Q: The target is a DUF1883 domain-containing protein from Achromobacter sp. AONIH1: MDFLHKREYLHEGDVVVVDCSHRCNIWVTNDTNFSNYKNGRQYRGYGGGYTQLPARIPIPSTGYWNITLDLGGGSANIRHSIQILKA

The starting binder is a nanobody, numbered sequentially along its chain: QVQLQESGGGLVQAGGSLRLSCAASGSISSKKPMGWYRQAPGKEREFVAGISYGGGTLYADSVKGRFTISRDNAKNTVYLQMNSLKPEDTAVYYCAVFKDRELHGGPIAPSEVLYWGQGTQVTVSS

This is the structural model for those sequences.
């Protein structure tokens, strides 16, 4: 499955703001759950499918986080933006 | 503790629509995800849809494109708009509040539910 990915060091209370050209799945995951996502295993994270954009996803703790965008199996090009609003 | 009250169930002909509501009372300051499960006679309770506090959604494959989950955080209420209903959708529908703030990338096991509603019957006639 094609996806866009950005790994960031973020702090508790930061907000990931994601916009995209399509309804898309947006996930914010730790490294373990990003590995599960990438390998088609069960994973947990913050996010889901979004039809109302931009999505605003608060960061629950300080550490490295993986931001992924996908179309749920599609391969179309995704015009997007990812902004981090610092706490 | 949180108490969940479903409404909006009933009898509808195939192809019709229903809108379920579930109001949560008590503390929701935890910003937990909410969702819907259903249980047909003789079958296990199954995940239908989930929604995070921030509006991220998940759907079971059997309902994608037909059902829409939404929530109103100010009213502590989750909704399920059910369109293009089929006799196979006949079940008791249960509102749920999940234990964790995280969602899963697929169907969420009933063991992840913290609070269950009492259920509302949906019957779809052919």
């Amino acid at each position: 499955m094609d996806f866009l990915h950005k790994r960031e060091y973020l702090h508790e209370g930061d907000v990931v703001v994601v916009d995209c050209s399509h309804r898309c799945n947006i996930w914010v995951t730790n490294d373990t759950n990003f590995s599960n996502y990438k390998n088609g295993r069960q994973y947990r994270g913050y996010g889901g499918g979004y039809t109302q954009l931009p999505a605003r996803i608060p960061i629950p703790s300080t550490g490295y986080w993986n931001i992924t965008l996908d179309l749920g199996g599609g391969s179309a090009n995704i015009r997007h933006s990812i902004q981090i609003l610092k706490a | 503790q949180v108490q969940l009250q479903e409404s909006g169930g009933g009898l509808v002909q195939a192809g019709g629509s229903l809108r379920l509501s579930c109001a949560a009372s008590g503390s929701i300051s935890s910003k937990k995800p909410m969702g819907w499960y259903r249980q047909a006679p003789g079958k296990e309770r199954e995940f239908v849809a989930g929604i995070s506090y921030g509006g991220g959604t998940l759907y079971a494959d059997s309902v994608k494109g037909r059902f829409t989950i939404s929530r109103d955080n100010a009213k502590n209420t989750v909704y399920l708009q059910m369109n293009s209903l089929k006799p196979e959708d006949t079940a008791v529908y249960y509102c749920a509040v999940f234990k964790d703030r995280e969602l899963h990338g697929g169907p969420i096991a009933p063991s992840e539910v913290l609070y269950w509603g009492q259920g509302t019957q949906v019957t779809v006639s052919s």

A: All structures and outcomes here are computed predictions, not measurements.

Q: What happens to predicted affinity when Gly56→Asn is introduced into the binder?

A: It falls sharply. This CDR2 glycine lies lightly against the target's Gly47 to Tyr50. With asparagine no reliable binding arrangement emerges, perhaps because a side chain has little room there.

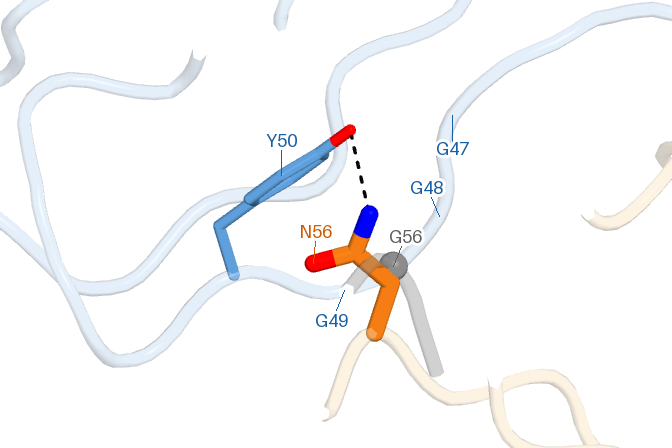
Gly56→Asn beside target Gly47 to Tyr50, with the old side chain gray, the new one orange and target residues blue. Each close-up shows one of several predicted models, with close polar atoms joined by dashes; some don't hold up in repeat predictions, and the text doesn't count them.

Q: Does Leu58→Lys make the binder less effective?

A: Yes, it is predicted to bind less well. Neither side chain at this CDR2 position touches the target consistently, so contacts don't explain the loss.

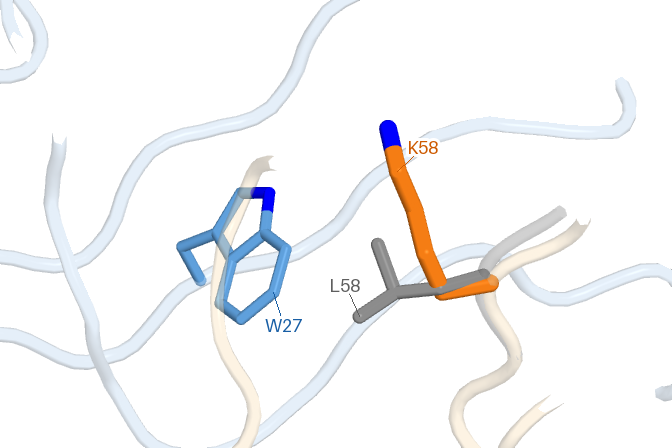
Leu58→Lys with target Trp27.

Q: Might Gly56→His + Glu102→Phe + Gly105→Ser be expected to bind more poorly?

A: Yes, much poorer binding is expected. In CDR3, Glu102 rests against target Arg44, Gly45 and Tyr46, and Gly105 makes a backbone hydrogen bond with target Tyr43. The variant has no dependable placement. Replacing Gly56 again is suspect, but the substitutions can't be separated.

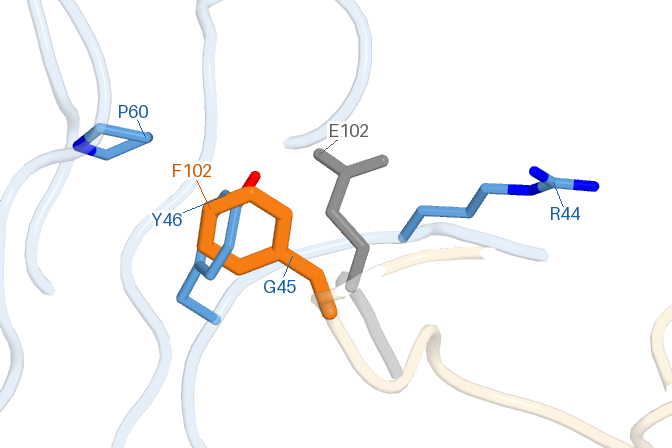
Glu102→Phe overlaid on the earlier pose, near target Arg44, Gly45 and Tyr46.

Q: If you tried Gly106→Glu, what would you anticipate?

A: A decline in predicted binding. The CDR3 glycine only grazes target Gln42, while glutamate packs against it. The added contact doesn't account for the decline; the loop may need glycine's flexibility.

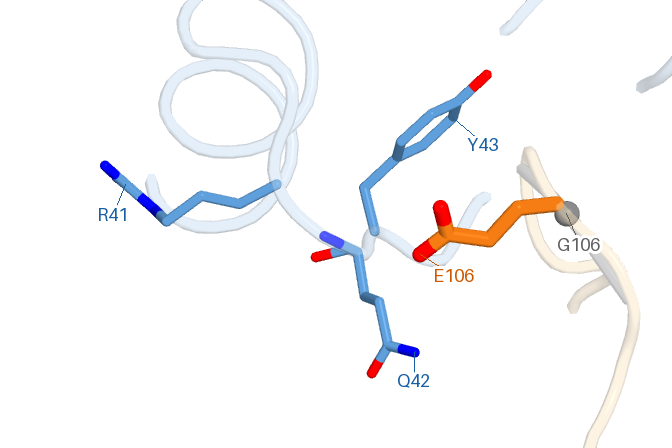
Gly106→Glu near target Arg41, Gln42 and Tyr43.

Q: What happens to affinity with Gly54→Asn?

A: Predicted affinity rises. This CDR2 glycine hardly reaches target Tyr50, whereas asparagine hydrogen-bonds to it and to the backbone of target Arg56. Its amide can both donate and accept hydrogen bonds, which plausibly suits this spot. The variant becomes the reference, the best design so far, on which trials are built.

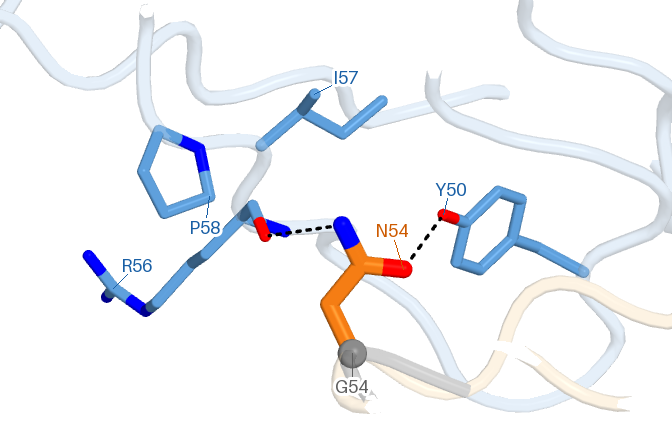
Gly54→Asn near target Tyr50 and Arg56.

Q: Does Gly105→Ser alone render the binder less effective?

A: No, it is about equally effective in the prediction. Serine keeps the backbone bond with target Tyr43, adds a hydroxyl bond to that residue's backbone and packs against it. However, binder Glu112 loses its salt bridge to target Arg44, possibly cancelling the gain. The reference stays.

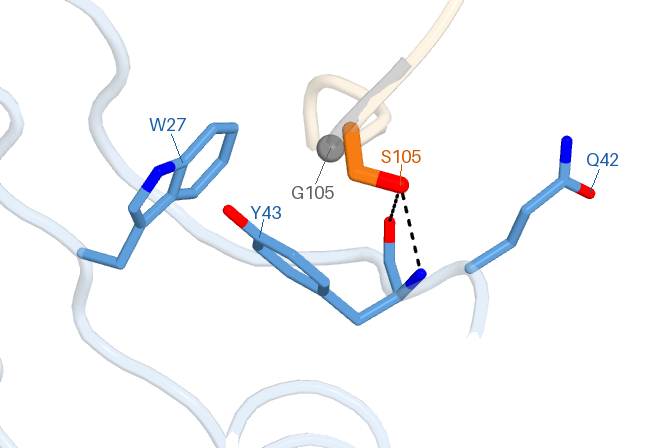
Gly105→Ser near target Trp27, Gln42 and Tyr43.

Q: Might Asp100→Glu + His104→Met + Gly105→Ser bind more poorly?

A: No, it is predicted to bind better, and becomes the reference. All three lie in CDR3. Glu100 only brushes target Arg44, giving up aspartate's salt bridge. Methionine trades histidine's hydrogen bonds to target Gln42 and Arg44 for packing against both. Ser105 makes its Tyr43 contacts plus a backbone bond to Gln42, while binder Asn54 loses its bond to target Arg56. A snugger loop may outweigh the lost polar contacts, but no single substitution can take the credit.

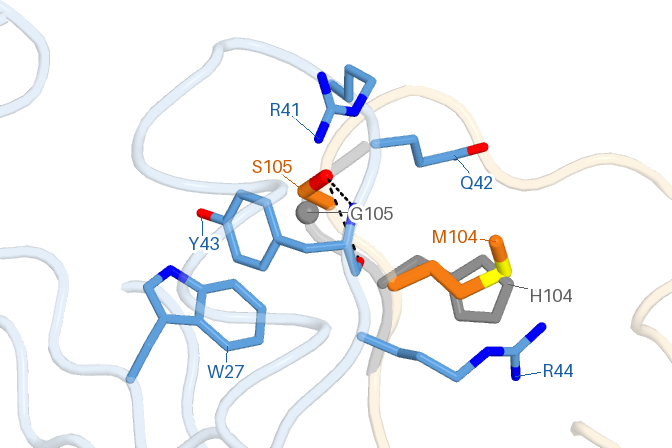
His104→Met and Gly105→Ser near target Gln42, Tyr43 and Arg44.

Q: What would you anticipate from Glu102→Leu + Leu103→Gln + Ser105→Asp?

A: A steep predicted decline, with no convincing bound arrangement. In the reference, Leu103 leans on target Trp27 and pairs backbones with target Gly45, while Glu102 and Ser105 cover the target's Gln42 to Tyr46. Putting polar glutamine against tryptophan could hurt, though any of the three might be responsible.

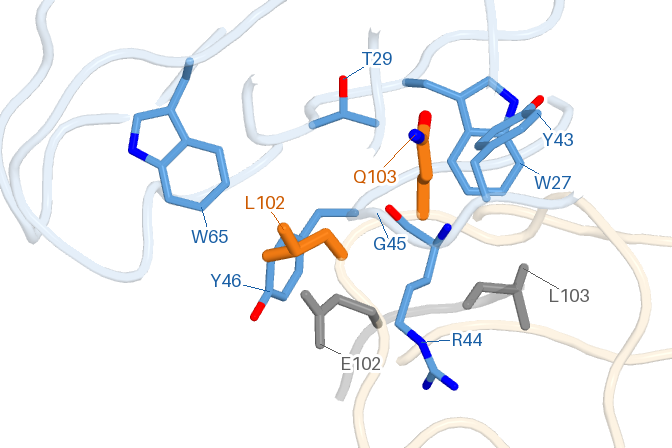
Glu102→Leu and Leu103→Gln overlaid on the earlier pose, near target Trp27, Arg44, Gly45 and Tyr46.

Q: What happens to affinity when Leu58→Asn is introduced?

A: It is predicted to rise, and this becomes the reference. Neither residue makes a lasting target contact, so the interface offers no explanation. Since lysine fared worse here, polarity alone is unlikely to be the reason.

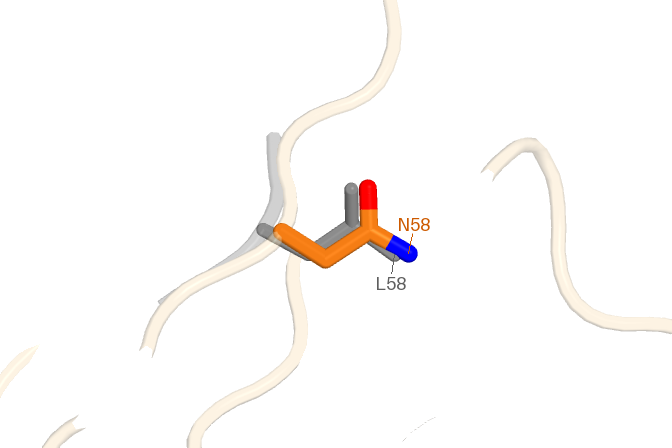
Leu58→Asn, with no target residue close enough to draw.

Q: Does Gly55→Pro + Arg101→Asn + Ser105→Lys make the binder less effective?

A: Yes, far less effective, by prediction. Proline in CDR2, like glycine, just skims target Gly49 and Tyr50. Asn101 in CDR3 packs against target Tyr46, which arginine scarcely met, and binder Ser52 gains a bond to the backbone of target Gly47. Lys105 lies against target Trp27 and Tyr43 and keeps the backbone pairing with Tyr43, but loses serine's hydroxyl bond and the bond to target Gln42. Those losses or proline's rigidity may outweigh the gains.

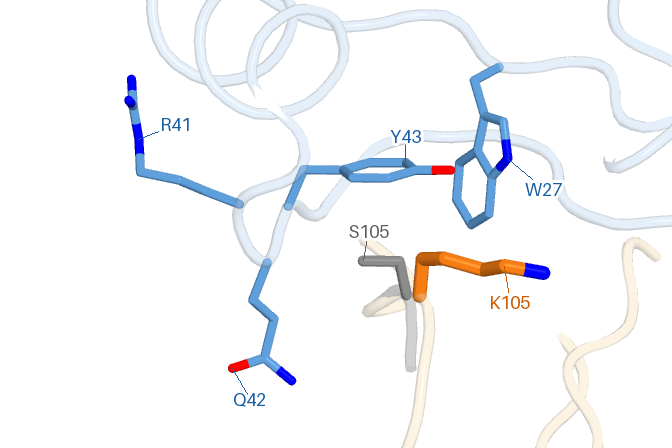
Ser105→Lys near target Trp27, Gln42 and Tyr43.

Q: Might the Arg101→Lys variant bind more poorly?

A: No, similar binding is expected, and the reference stays. Both side chains are long and positive, and both only graze target Tyr46, so little changes.

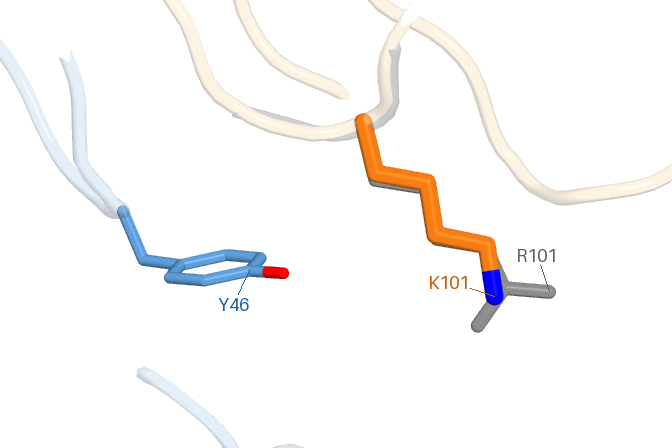
Arg101→Lys beside target Tyr46.

Q: If you tried Ser105→Gly, what would you anticipate?

A: A large predicted decline. Glycine retains only the backbone pairing with target Tyr43. The hydroxyl bond, the packing and the bond to target Gln42 disappear, as does binder Pro107's backbone bond to Gln42. Serine made little difference when first added alone, so its value seems to depend on its surroundings, perhaps including Glu100 and Met104.

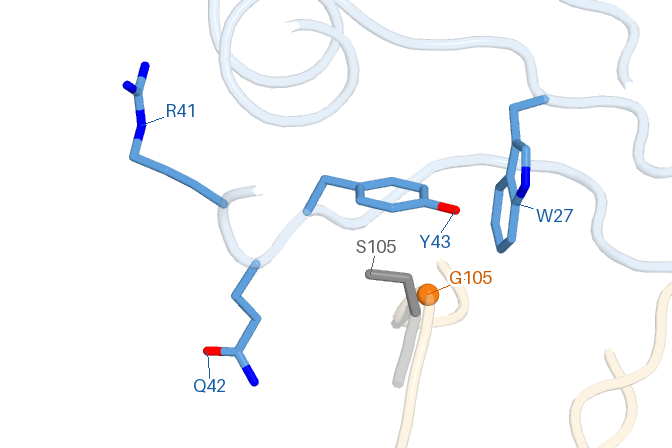
Ser105→Gly near target Gln42 and Tyr43.

Q: What happens to affinity with Gly55→Thr + Ser105→Ala + Gly106→Leu?

A: Predicted affinity drops steeply. Thr55 stays at the fringe of target Gly49 and Tyr50, and Leu106 at the fringe of target Gln42. Alanine keeps serine's contacts except the hydroxyl bond to target Tyr43, and binder Asn54 gains a backbone bond to Tyr50. The missing hydroxyl or the loss of two flexible glycines could be responsible.

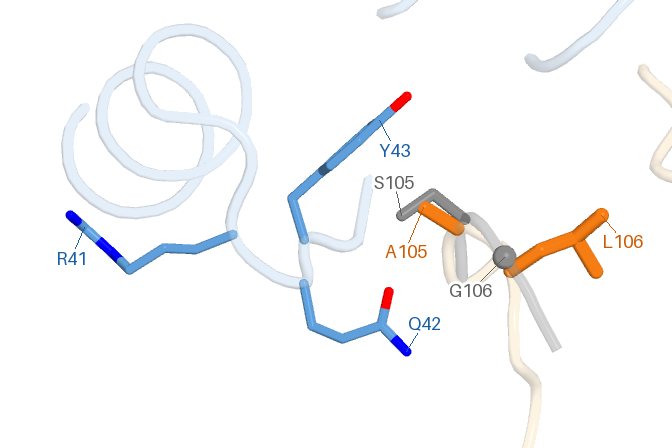
Ser105→Ala and Gly106→Leu near target Arg41, Gln42 and Tyr43.

Q: Does Leu103→Phe render the binder less effective?

A: No, it is predicted to be about equally effective, so leucine stays. Phenylalanine keeps both the packing against target Trp27 and the backbone bond with target Gly45. Either hydrophobic side chain seems to suit the tryptophan ring.

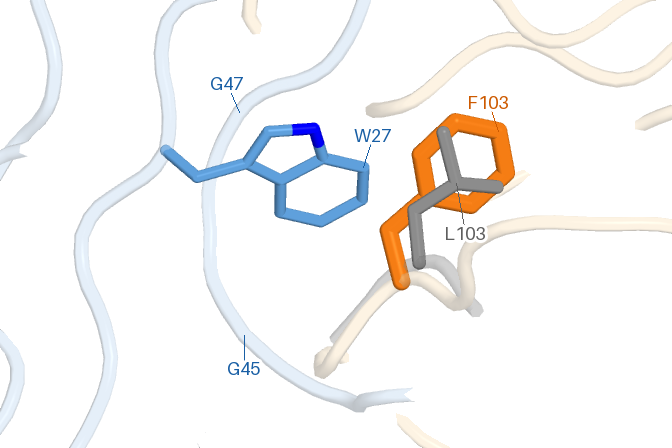
Leu103→Phe near target Trp27, Gly45 and Gly47.

Q: Might Leu103→Tyr bind more poorly?

A: Yes, poorer binding is expected. The contacts with target Trp27 and Gly45 persist, so they don't explain it. Since phenylalanine is tolerated, the extra hydroxyl may be awkward in this hydrophobic spot.

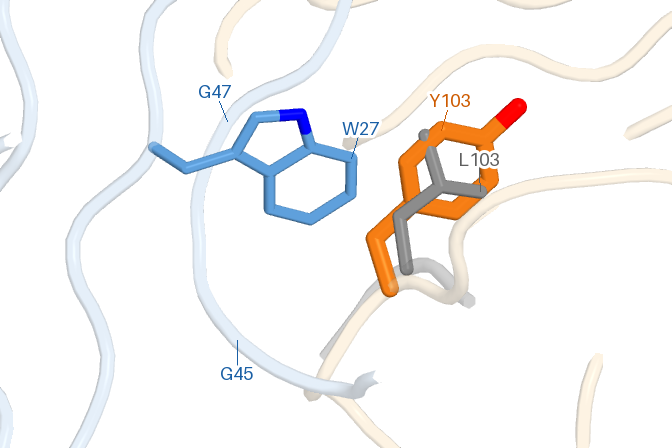
Leu103→Tyr near target Trp27, Gly45 and Gly47.

Q: What would you anticipate from Gly56→Ser + Glu102→Gly + Ser105→Asp?

A: A severe predicted decline, with no trustworthy placement on the target. In the reference, Gly56 bonds through its backbone to target Tyr50, Glu102 lies along target Arg44 to Tyr46, and Ser105 holds target Gln42 and Tyr43. Both binding loops are altered at once, so blame can't be assigned.

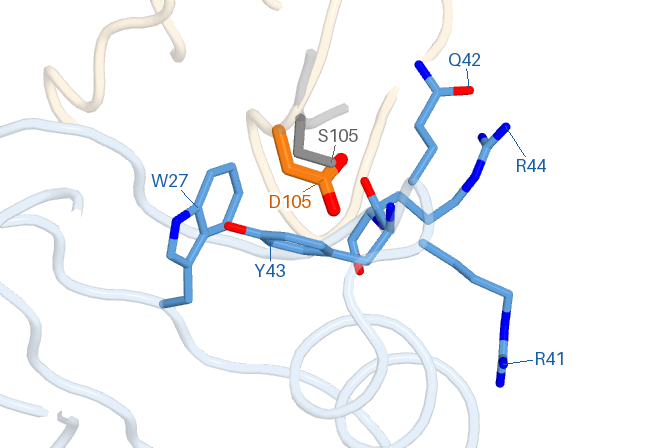
Ser105→Asp overlaid on the earlier pose, near target Gln42, Tyr43 and Arg44.

Q: What happens to affinity when Thr57→Phe is introduced?

A: Predicted affinity holds about steady, and threonine stays. This CDR2 threonine bonds to the backbone of target Gly49 through both its backbone and its hydroxyl. Phenylalanine keeps the backbone bond and replaces the other with packing against target Arg23, Gly49, Tyr50 and Thr51, while binder Asn54 regains a hydrogen bond to Tyr50. The exchange appears roughly even.

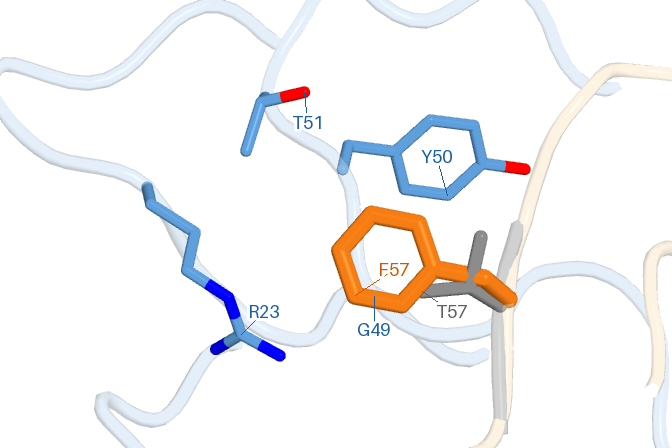
Thr57→Phe near target Arg23, Gly49, Tyr50 and Thr51.

Q: Which design is best overall?

A: The one carrying Gly54→Asn + Leu58→Asn + Asp100→Glu + His104→Met + Gly105→Ser. It has a confidently modelled interface and is predicted to bind far better than the starting nanobody: QVQLQESGGGLVQAGGSLRLSCAASGSISSKKPMGWYRQAPGKEREFVAGISYNGGTNYADSVKGRFTISRDNAKNTVYLQMNSLKPEDTAVYYCAVFKERELMSGPIAPSEVLYWGQGTQVTVSS

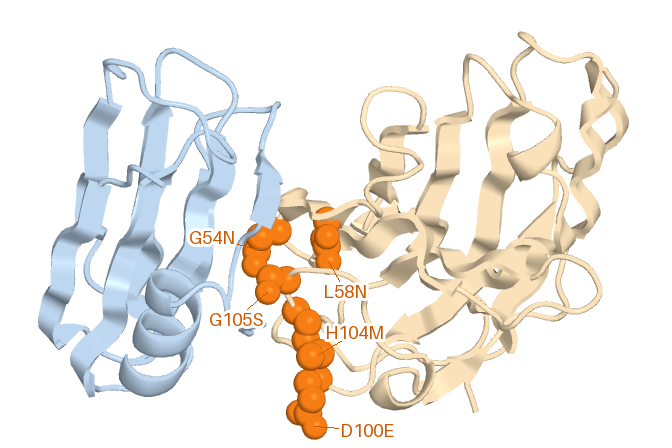
The final complex, with the target pale blue, the binder pale orange and side chains that differ from the start as orange spheres.

Q: What does this target want from a binder?

A: The predictions favor backbone hydrogen bonds along the target's Gln42 to Tyr50, supported by close packing. In CDR3, that means serine at 105 bonding to Gln42 and Tyr43, Pro107 also bonding to Gln42, and leucine or phenylalanine at 103 against Trp27 and Gly45. Met104 and Glu102 pack around target Arg44, and Glu112 meets its charge, although their individual contributions are untested.

In CDR2, they favor glycine at 56 against target Tyr50, and threonine or phenylalanine at 57 pairing with target Gly49. Asparagine is favored at binder positions 54 and 58, though neither holds a steady contact in the final model.

The predictions argue against replacing binder Gly56 or Gly106, removing Ser105 from the final loop, or placing lysine at 58 or tyrosine at 103. Changes to binder Gly55 and Glu102 also warrant caution, though they fare badly only in combinations and are never tried alone.